# Reading a nanobody interface with an archaeal Lrp/AsnC regulator

The target is an archaeal transcriptional regulator of the Lrp/AsnC family, or possibly one domain of it: MDEKDQIIIEAMMKNGRISKMELARILGITEAAVRKRIAKLEEKGIILGYKAVIDYKAAGFLASITGIDVDPEKLWYVVEKLRDFDEIKSIWLTTGDHTIMTEILTKRTEELLKVHKEIEKIDGVRRVCPAIIISTLKF

The starting binder is a nanobody: QWQLVESGGGLVQAGGSLRLSCTASGFPVIANVMGWYRQTAGNEREWVAFIGRGGETFYADSVKGRFTISRDNAKNTVYLQMNSLKPEDTAVYYCAAWPVNKKGMSWGQGTPVTVSS

Co-folded model of the target and the binder:
């Protein structure tokens, strides 16, 4: 990944709707060359995809950042099961107090509680530690 | 059209070494979390090793220090180097990939490994 690719990534992190024409102007290259670079970043899995950044509460959702402690021998089994939940929007392996961190989104409190209970039942899950998102103050 | 083809399995004496290969087609291995599972008769598949997009590696406790997962992005291939093999490592070994935007996993056909005592 070269300096031009880094500029593309940084610009897109600030504005996911930045036009290829504007990127071409910034970089001093053709729009076709920008499209090629972006396609390669996607192909390599550096750009994973595109989503809106949402204030969940304003949009009427209930969201949790949920830490999950697991038995080490069951780590990838648990991750496999977590990937089957439509409500789980993101899964990360992290350092710190929890091995797995998730972003969970539901419309109602009882749905969120049900998802957390289902996660607790997965073989190898030791503890489920929810943190309900109250407000989004920066993105 | 995602395909995973394992090779390199066989019979080896305890204490020996073996290298498994998994060649992917239809997708680049660098763009996915890739790994190895194994299965003994009458049991569920168990994970062995995984490699993330950034090259980070994870190992089951039973293989730590003996097995090494790696990849060659130019050949679109993932490897499992298995050293200091034990009879307990006898299993069918499966290559696996986890798509970012799809549920489930992609699996290879499996390659059998037998470690004789």
């Amino acid at each position: 990944m070269d300096e031009k690719d880094q500029i593309i990534i940084e610009a897109m992190m600030k504005n996911g709707r930045i036009s290829k024409m504007e990127l071409a102007r910034i970089l001093g290259i053709t729009e076709a060359a920008v499209r090629k670079r972006i396609a390669k970043l996607e192909e390599k899995g550096i750009i994973l995809g595109y989503k809106a950044v949402i204030d969940y509460k304003a949009a009427g959702f209930l969201a949790s950042i949920t830490g999950i402690d697991v038995d080490p021998e069951k780590l990838w089994y648990v991750v496999e099961k977590l990937r089957d939940f439509d409500e789980i929007k993101s899964i990360w392996l992290t350092t710190g107090d929890h091995t797995i961190m998730t972003e969970i989104l539901t419309k109602r409190t009882e749905e969120l509680l049900k998802v957390h209970k289902e996660i607790e039942k997965i073989d190898g899950v030791r503890r489920v530690c929810p943190a309900i998102i109250i407000s989004t103050l920066k993105f | 059209q995602w395909q995973l083809v394992e090779s390199g399995g066989g019979l080896v004496q305890a204490g020996g070494s073996l290298r498994l290969s998994c060649t992917a087609s239809g997708f680049p291995v660098i763009a996915n979390v890739m790994g190895w599972y194994r299965q003994t008769a009458g049991n569920e598949r168990e994970w062995v090793a995984f490699i993330g997009r950034g090259g980070e590696t994870f190992y089951a406790d039973s293989v730590k220090g003996r097995f090494t997962i790696s990849r060659d992005n130019a050949k679109n291939t993932v490897y499992l180097q298995m050293n200091s093999l034990k009879p307990e490592d006898t299993a069918v070994y499966y290559c696996a990939a986890w798509p970012v935007n799809k549920k489930g996993m992609s699996w290879g056909q499996g390659t059998p490994v037998t470690v004789s005592s």

The site is largely helical. One stretch of the target presents Trp76, Val79, Glu80, Arg83 and Asp84, followed by Asp86 in a loop. Another supplies Glu43 and Lys44 in a helix, then Gly45 and Leu48 in a loop, while a strand contributes Leu93. Numbering runs sequentially along each chain and follows no antibody scheme.

All structures and binding effects here are computed predictions, not measurements. Each step mutates the working design, meaning the best variant so far, and is compared with it.

## F58Y

What does a hydroxyl on the binder's Phe58, in CDR2, do? F58Y is predicted to impair binding. Phenylalanine rests against target Trp76 and Leu93, where a polar tip may be unwelcome, but the variant cannot be placed reliably enough to tell.

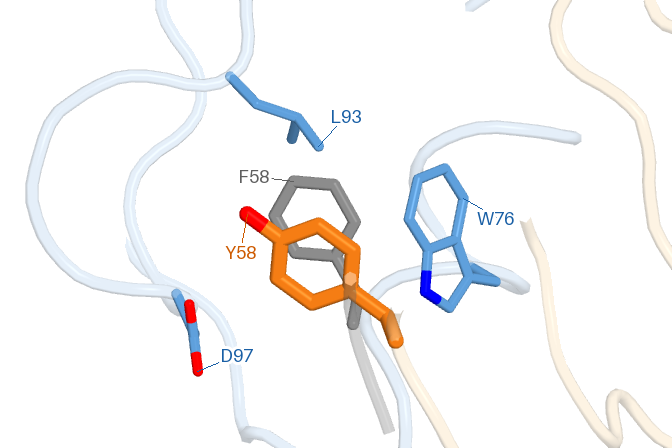
F58Y beside target Trp76, Leu93 and Asp97, with the old side chain gray, the new one orange and target residues blue. Throughout, dashed lines are the polar contacts of just the one model drawn; some don't hold up in repeat predictions, and the text doesn't count them.

## F58I

Does a branched hydrocarbon suit the same position? F58I is expected to hurt binding. No dependable model of this complex emerges, though the result suggests that target Trp76 and Leu93 need the ring's flat shape as well as its hydrophobicity.

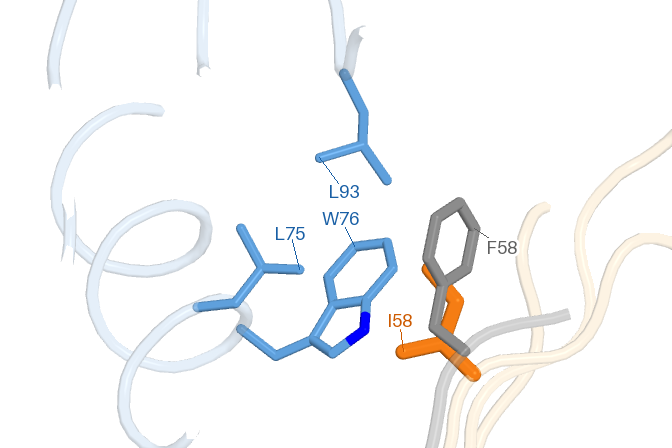
F58I with target Leu75, Trp76 and Leu93.

## G104S

What happens when the binder's Gly104, in CDR3, acquires a side chain? The prediction is that G104S impairs binding, so the starting sequence remains the working design. Glycine only grazes target Arg83 and Asp84, and serine's placement is uncertain. Perhaps the loop needs glycine's backbone freedom.

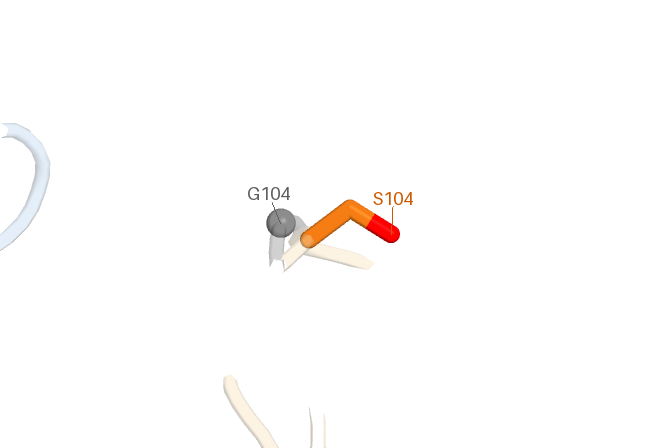
G104S, with no target residue near enough to draw.

## P28K+F50L

How does the binder fare with lysine at 28 in CDR1 and leucine at 50 in CDR2? P28K+F50L is predicted to improve binding, and both mutations enter the working design.

Like proline, Lys28 lies against target Glu43, but its positive charge adds a salt bridge. Leu50 keeps phenylalanine's contact with target Trp76 using less bulk. Either change could account for the gain, and this step cannot separate them.

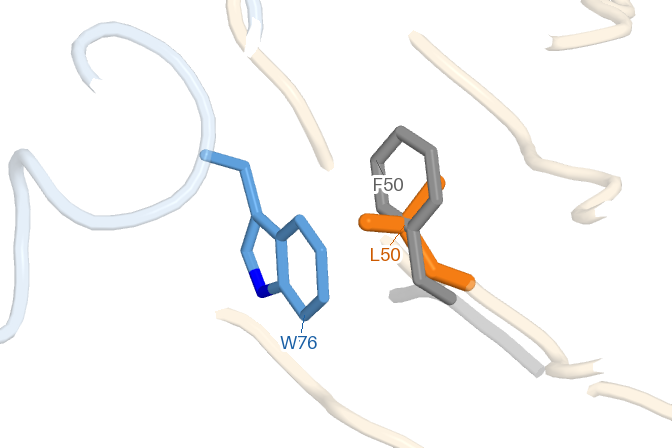
The F50L mutation beside target Trp76.

## W98K+P99T

Can CDR3 take lysine at 98 and threonine at 99? W98K+P99T is expected to hurt binding severely. The binder's Trp98 spreads across target Trp76, Val79, Glu80 and Arg83, while its Pro99 backbone hydrogen-bonds to Arg83. The variant has no trustworthy pose. A charge on a partly hydrophobic patch and a loosened loop are both plausible causes.

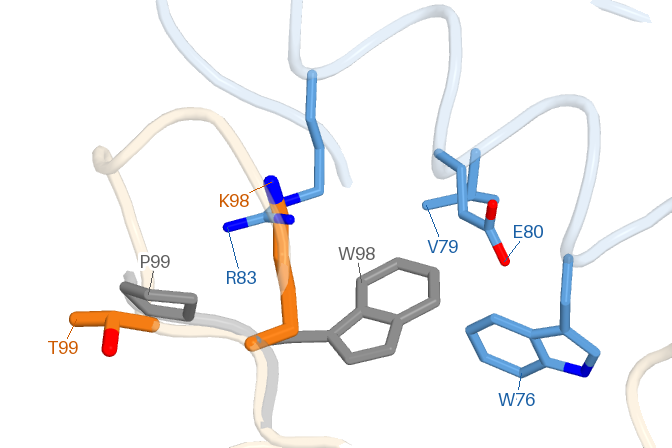
W98K+P99T laid onto the earlier design's pose, with target Trp76, Val79, Glu80 and Arg83.

## K28N

What if the binder's new Lys28 becomes a neutral amide? K28N leaves predicted binding about the same, and lysine stays. Asparagine exchanges the packing and salt bridge with target Glu43 for a hydrogen bond to that residue's backbone. The charge pair therefore seems replaceable.

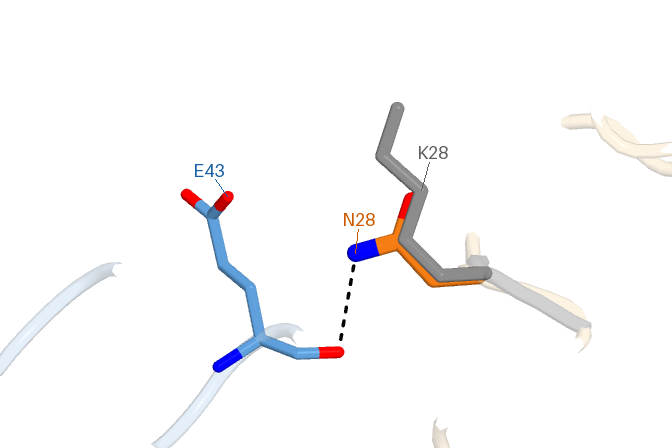
K28N next to target Glu43.

## F58K

Would a long, flexible side chain serve at binder position 58? F58K is predicted to impair binding. It removes the ring that meets target Trp76 and Leu93, and where lysine would settle is unresolved. With tyrosine and isoleucine also behind, this patch appears to prefer a plain aromatic ring.

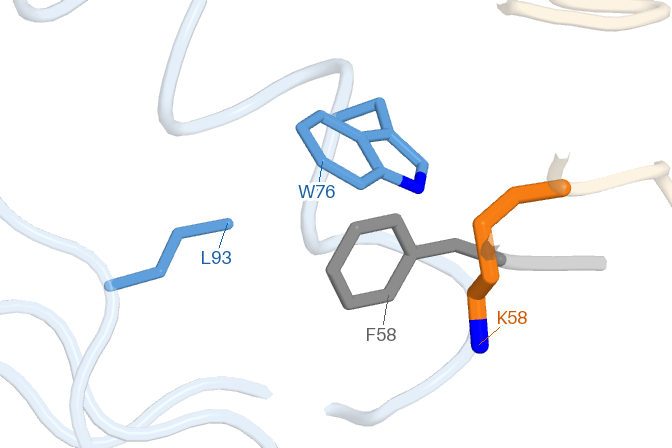
F58K with target Trp76 and Leu93.

## P99D+K103Y

What follows from aspartate at 99 and tyrosine at 103 in CDR3? P99D+K103Y is predicted to impair binding greatly.

In the working design, Pro99 hydrogen-bonds through its backbone to target Arg83. Binder Lys103 leans on target Asp84, hydrogen-bonds to its backbone and forms a salt bridge with Asp86. The variant's contacts cannot be assigned, but adding an acid and removing a base probably suits this acidic stretch poorly.

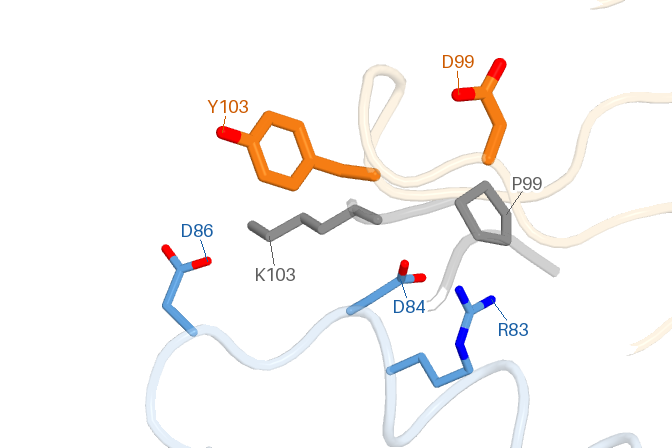
P99D+K103Y superimposed on the earlier design's pose, with target Arg83, Asp84 and Asp86.

## K103D

And if only the charge at binder position 103 is reversed? K103D is expected to hurt binding. The salt bridge to target Asp86 gives way to two negative charges close together, which likely repel. The contacts with target Asp84 disappear, and elsewhere binder Trp98 no longer meets target Glu80.

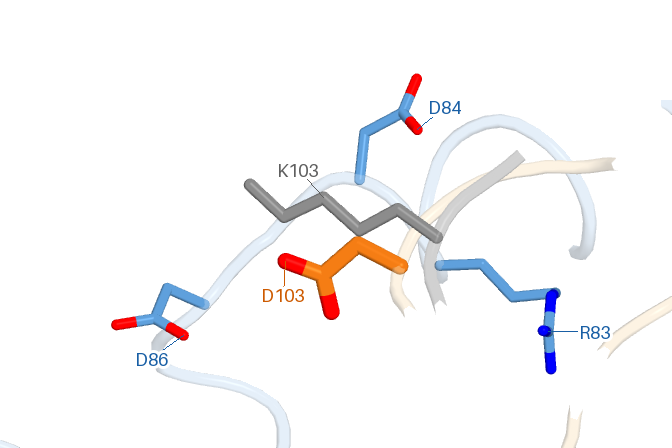
K103D near target Arg83, Asp84 and Asp86.

## R53H+N101H

How do histidines perform at 53 in CDR2 and 101 in CDR3? Together, R53H+N101H is predicted to impair binding. The binder's Arg53 lies against target Leu48, which its Asn101 only brushes. Histidine may lack arginine's reach, but with two mutations and no reliable structure, neither can be singled out.

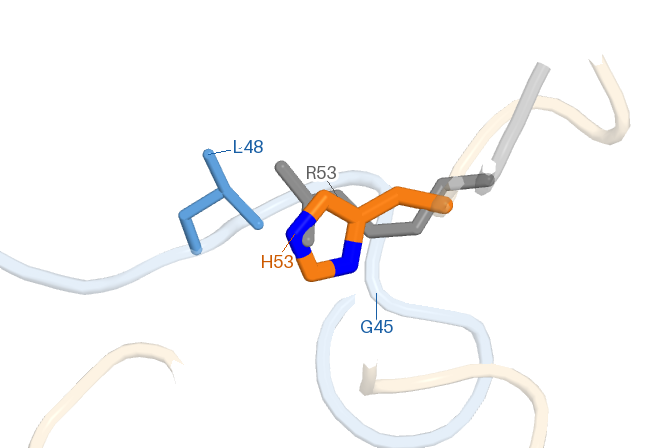
The R53H mutation with target Gly45 and Leu48.

## W98M

What does methionine do in place of the binder's Trp98? W98M is expected to help binding, and it joins the working design.

Met98 keeps the contacts with target Trp76, Val79 and Arg83 but gives up Glu80, and binder Lys103 loses its hydrogen bond to the target's Asp84 backbone. These losses do not explain a gain. Possibly a flexible, uncharged chain fits the patch more comfortably than a rigid indole.

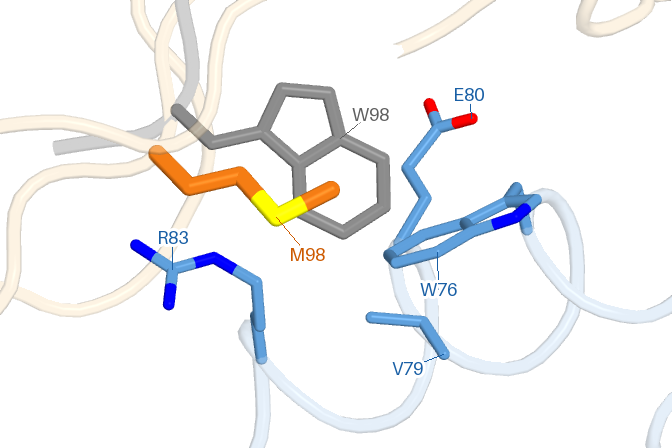
W98M among target Trp76, Val79, Glu80 and Arg83.

## K28H+A31T

How does CDR1 respond to histidine at 28 and threonine at 31? K28H+A31T is expected to hurt binding badly.

Binder Lys28, at this stage modelled as simply resting on target Glu43, becomes a histidine that hydrogen-bonds to it. Where Ala31 skims target Glu43, Lys44 and Gly45, Thr31 presses on the latter two. The new contacts look reasonable and leave the result unexplained, although crowding at 31 is one possibility.

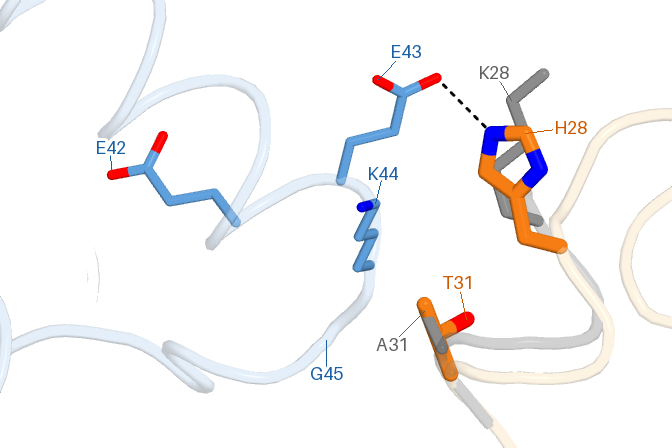
K28H+A31T with target Glu42, Glu43, Lys44 and Gly45.

## K102W

Does a large aromatic suit position 102 in CDR3? K102W is predicted to impair binding. The backbone hydrogen bond to target Arg83 survives, binder Ala31 gains contact with target Lys44, and binder Tyr37 gains a hydrogen bond to target Glu80. None of this accounts for the decline, a reminder that added contacts need not make a better design.

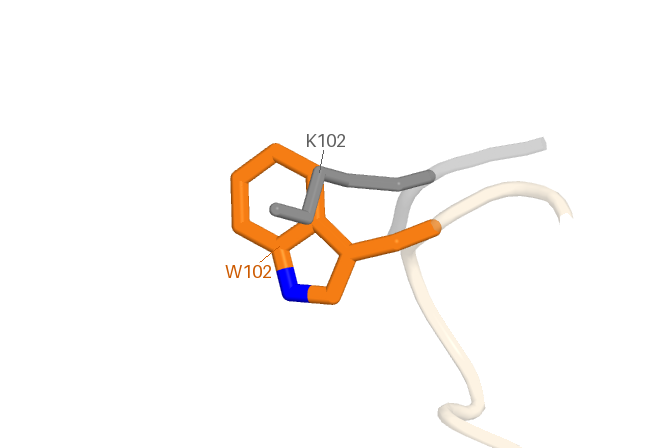
K102W, with no target residue close enough to appear.

## A31P

What about proline for the binder's Ala31? A31P is expected to hurt binding. Proline stays in glancing contact with target Glu43, Lys44 and Gly45 and just reaches Glu42. Since the interface changes so little, the cost may lie in how its ring constrains CDR1.

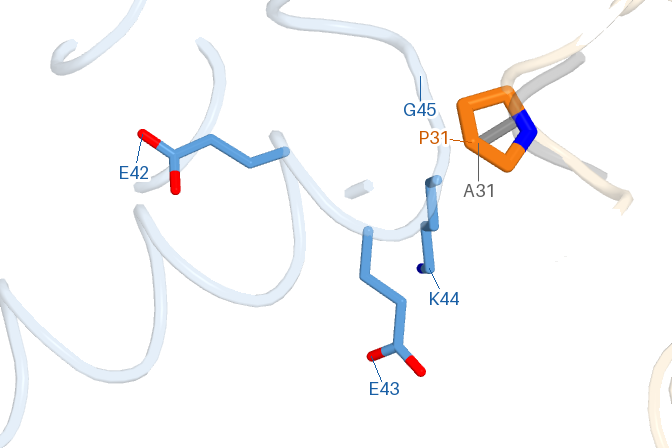
A31P beside target Glu42, Glu43, Lys44 and Gly45.

## A31E

Would glutamate behave differently there? A31E is predicted to impair binding sharply, so alanine stays. Alanine's light touch gives way to a complex too uncertain to interpret. A longer, negative side chain might crowd the site or be repelled by target Glu42 and Glu43, despite the neighboring Lys44.

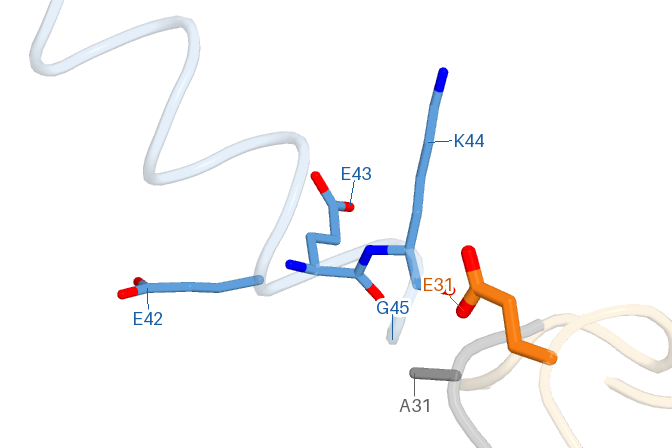
A31E with target Glu42, Glu43, Lys44 and Gly45.

## L50P+V100T

What comes of proline at 50 in CDR2 with threonine at 100 in CDR3? L50P+V100T is expected to make little difference to binding and is not carried forward. Pro50 still meets target Trp76, and Thr100, shaped much like valine, still meets target Leu48. Both may be tolerated, or their effects may cancel.

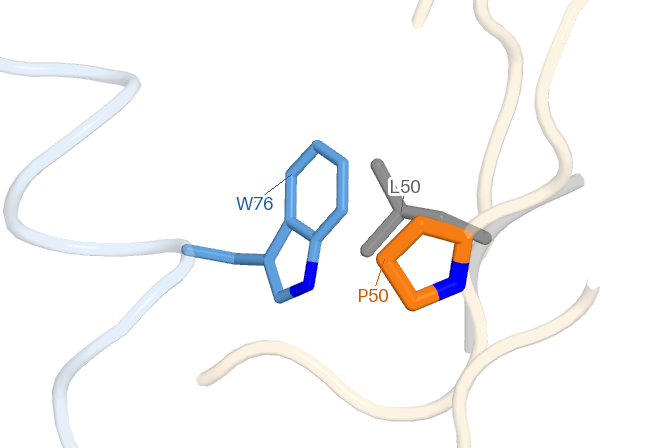
The L50P mutation beside target Trp76.

## V100D

Can binder position 100 carry a charge? V100D is expected to hurt binding greatly. Valine makes a hydrophobic contact with target Leu48, whereas the aspartate variant finds no convincing placement. The likely difficulty is stripping water from a carboxylate to set it against a leucine.

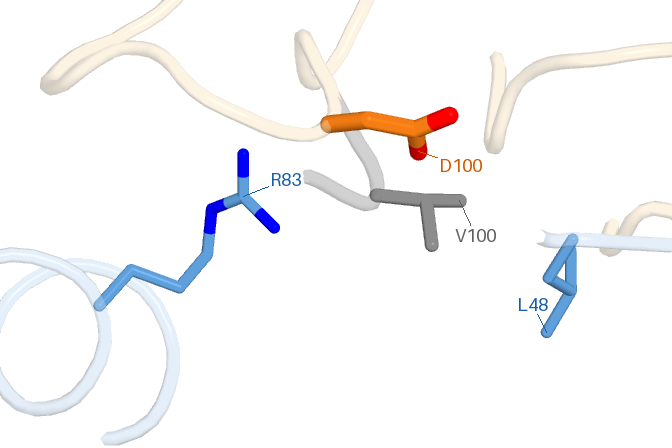
V100D with target Leu48 and Arg83.

## L50V

What if the binder's Leu50 is shortened to valine? L50V is predicted to improve binding, and the working design takes it on. Both residues sit against target Trp76, so the contacts alone give no reason. Compact, branched valine may fit the indole better or steady the binder's own strand.

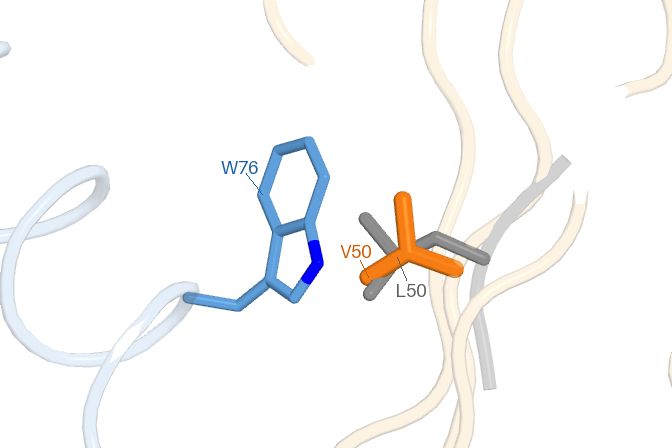
L50V next to target Trp76.

## The resulting design

The best design overall carries P28K+F50V+W98M: QWQLVESGGGLVQAGGSLRLSCTASGFKVIANVMGWYRQTAGNEREWVAVIGRGGETFYADSVKGRFTISRDNAKNTVYLQMNSLKPEDTAVYYCAAMPVNKKGMSWGQGTPVTVSS

It is predicted to bind far better than the start, with moderate confidence in the modelled interface.

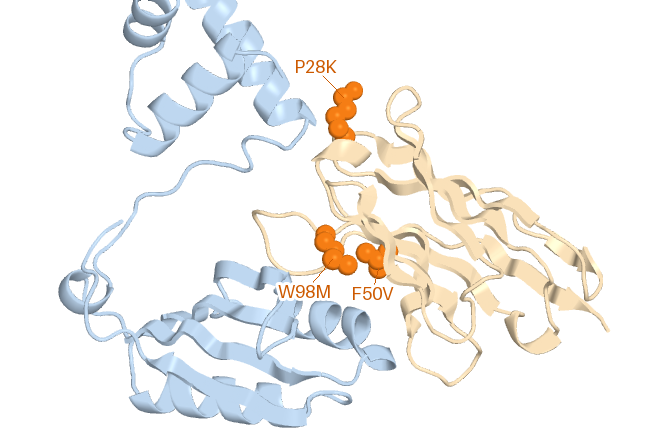
The whole final complex, with the target pale blue, the binder pale orange and side chains that differ from the start as orange spheres.

## What this target wants from a binder

The predictions favor a hydrophobic surround for target Trp76, built from binder Val33, Trp47, Val50, Phe58 and Met98. Fit seems to matter more than size. Valine is preferred to leucine at 50 and methionine to tryptophan at 98, yet position 58 favors phenylalanine over tyrosine, isoleucine or lysine.

In CDR3, the backbone at Pro99, Lys102 and Gly104 hydrogen-bonds to target Arg83, and the predictions favor retaining those residues. They also favor a positive Lys103 facing target Asp86 and an uncharged residue at 100, which shares target Leu48 with binder Arg53.

In CDR1, lysine and asparagine serve about equally at 28 opposite target Glu43, and small alanine is preferred at 31. The framework contributes too, including a salt bridge from binder Glu44 to target Lys81, though no step tests it.

The predictions argue against acids at binder positions 31, 100 and 103, proline at 31, tryptophan at 102 and serine at 104. Lysine at 98, threonine at 31, histidine at 53 and replacements for Pro99 also warrant caution, although each appears only alongside another mutation.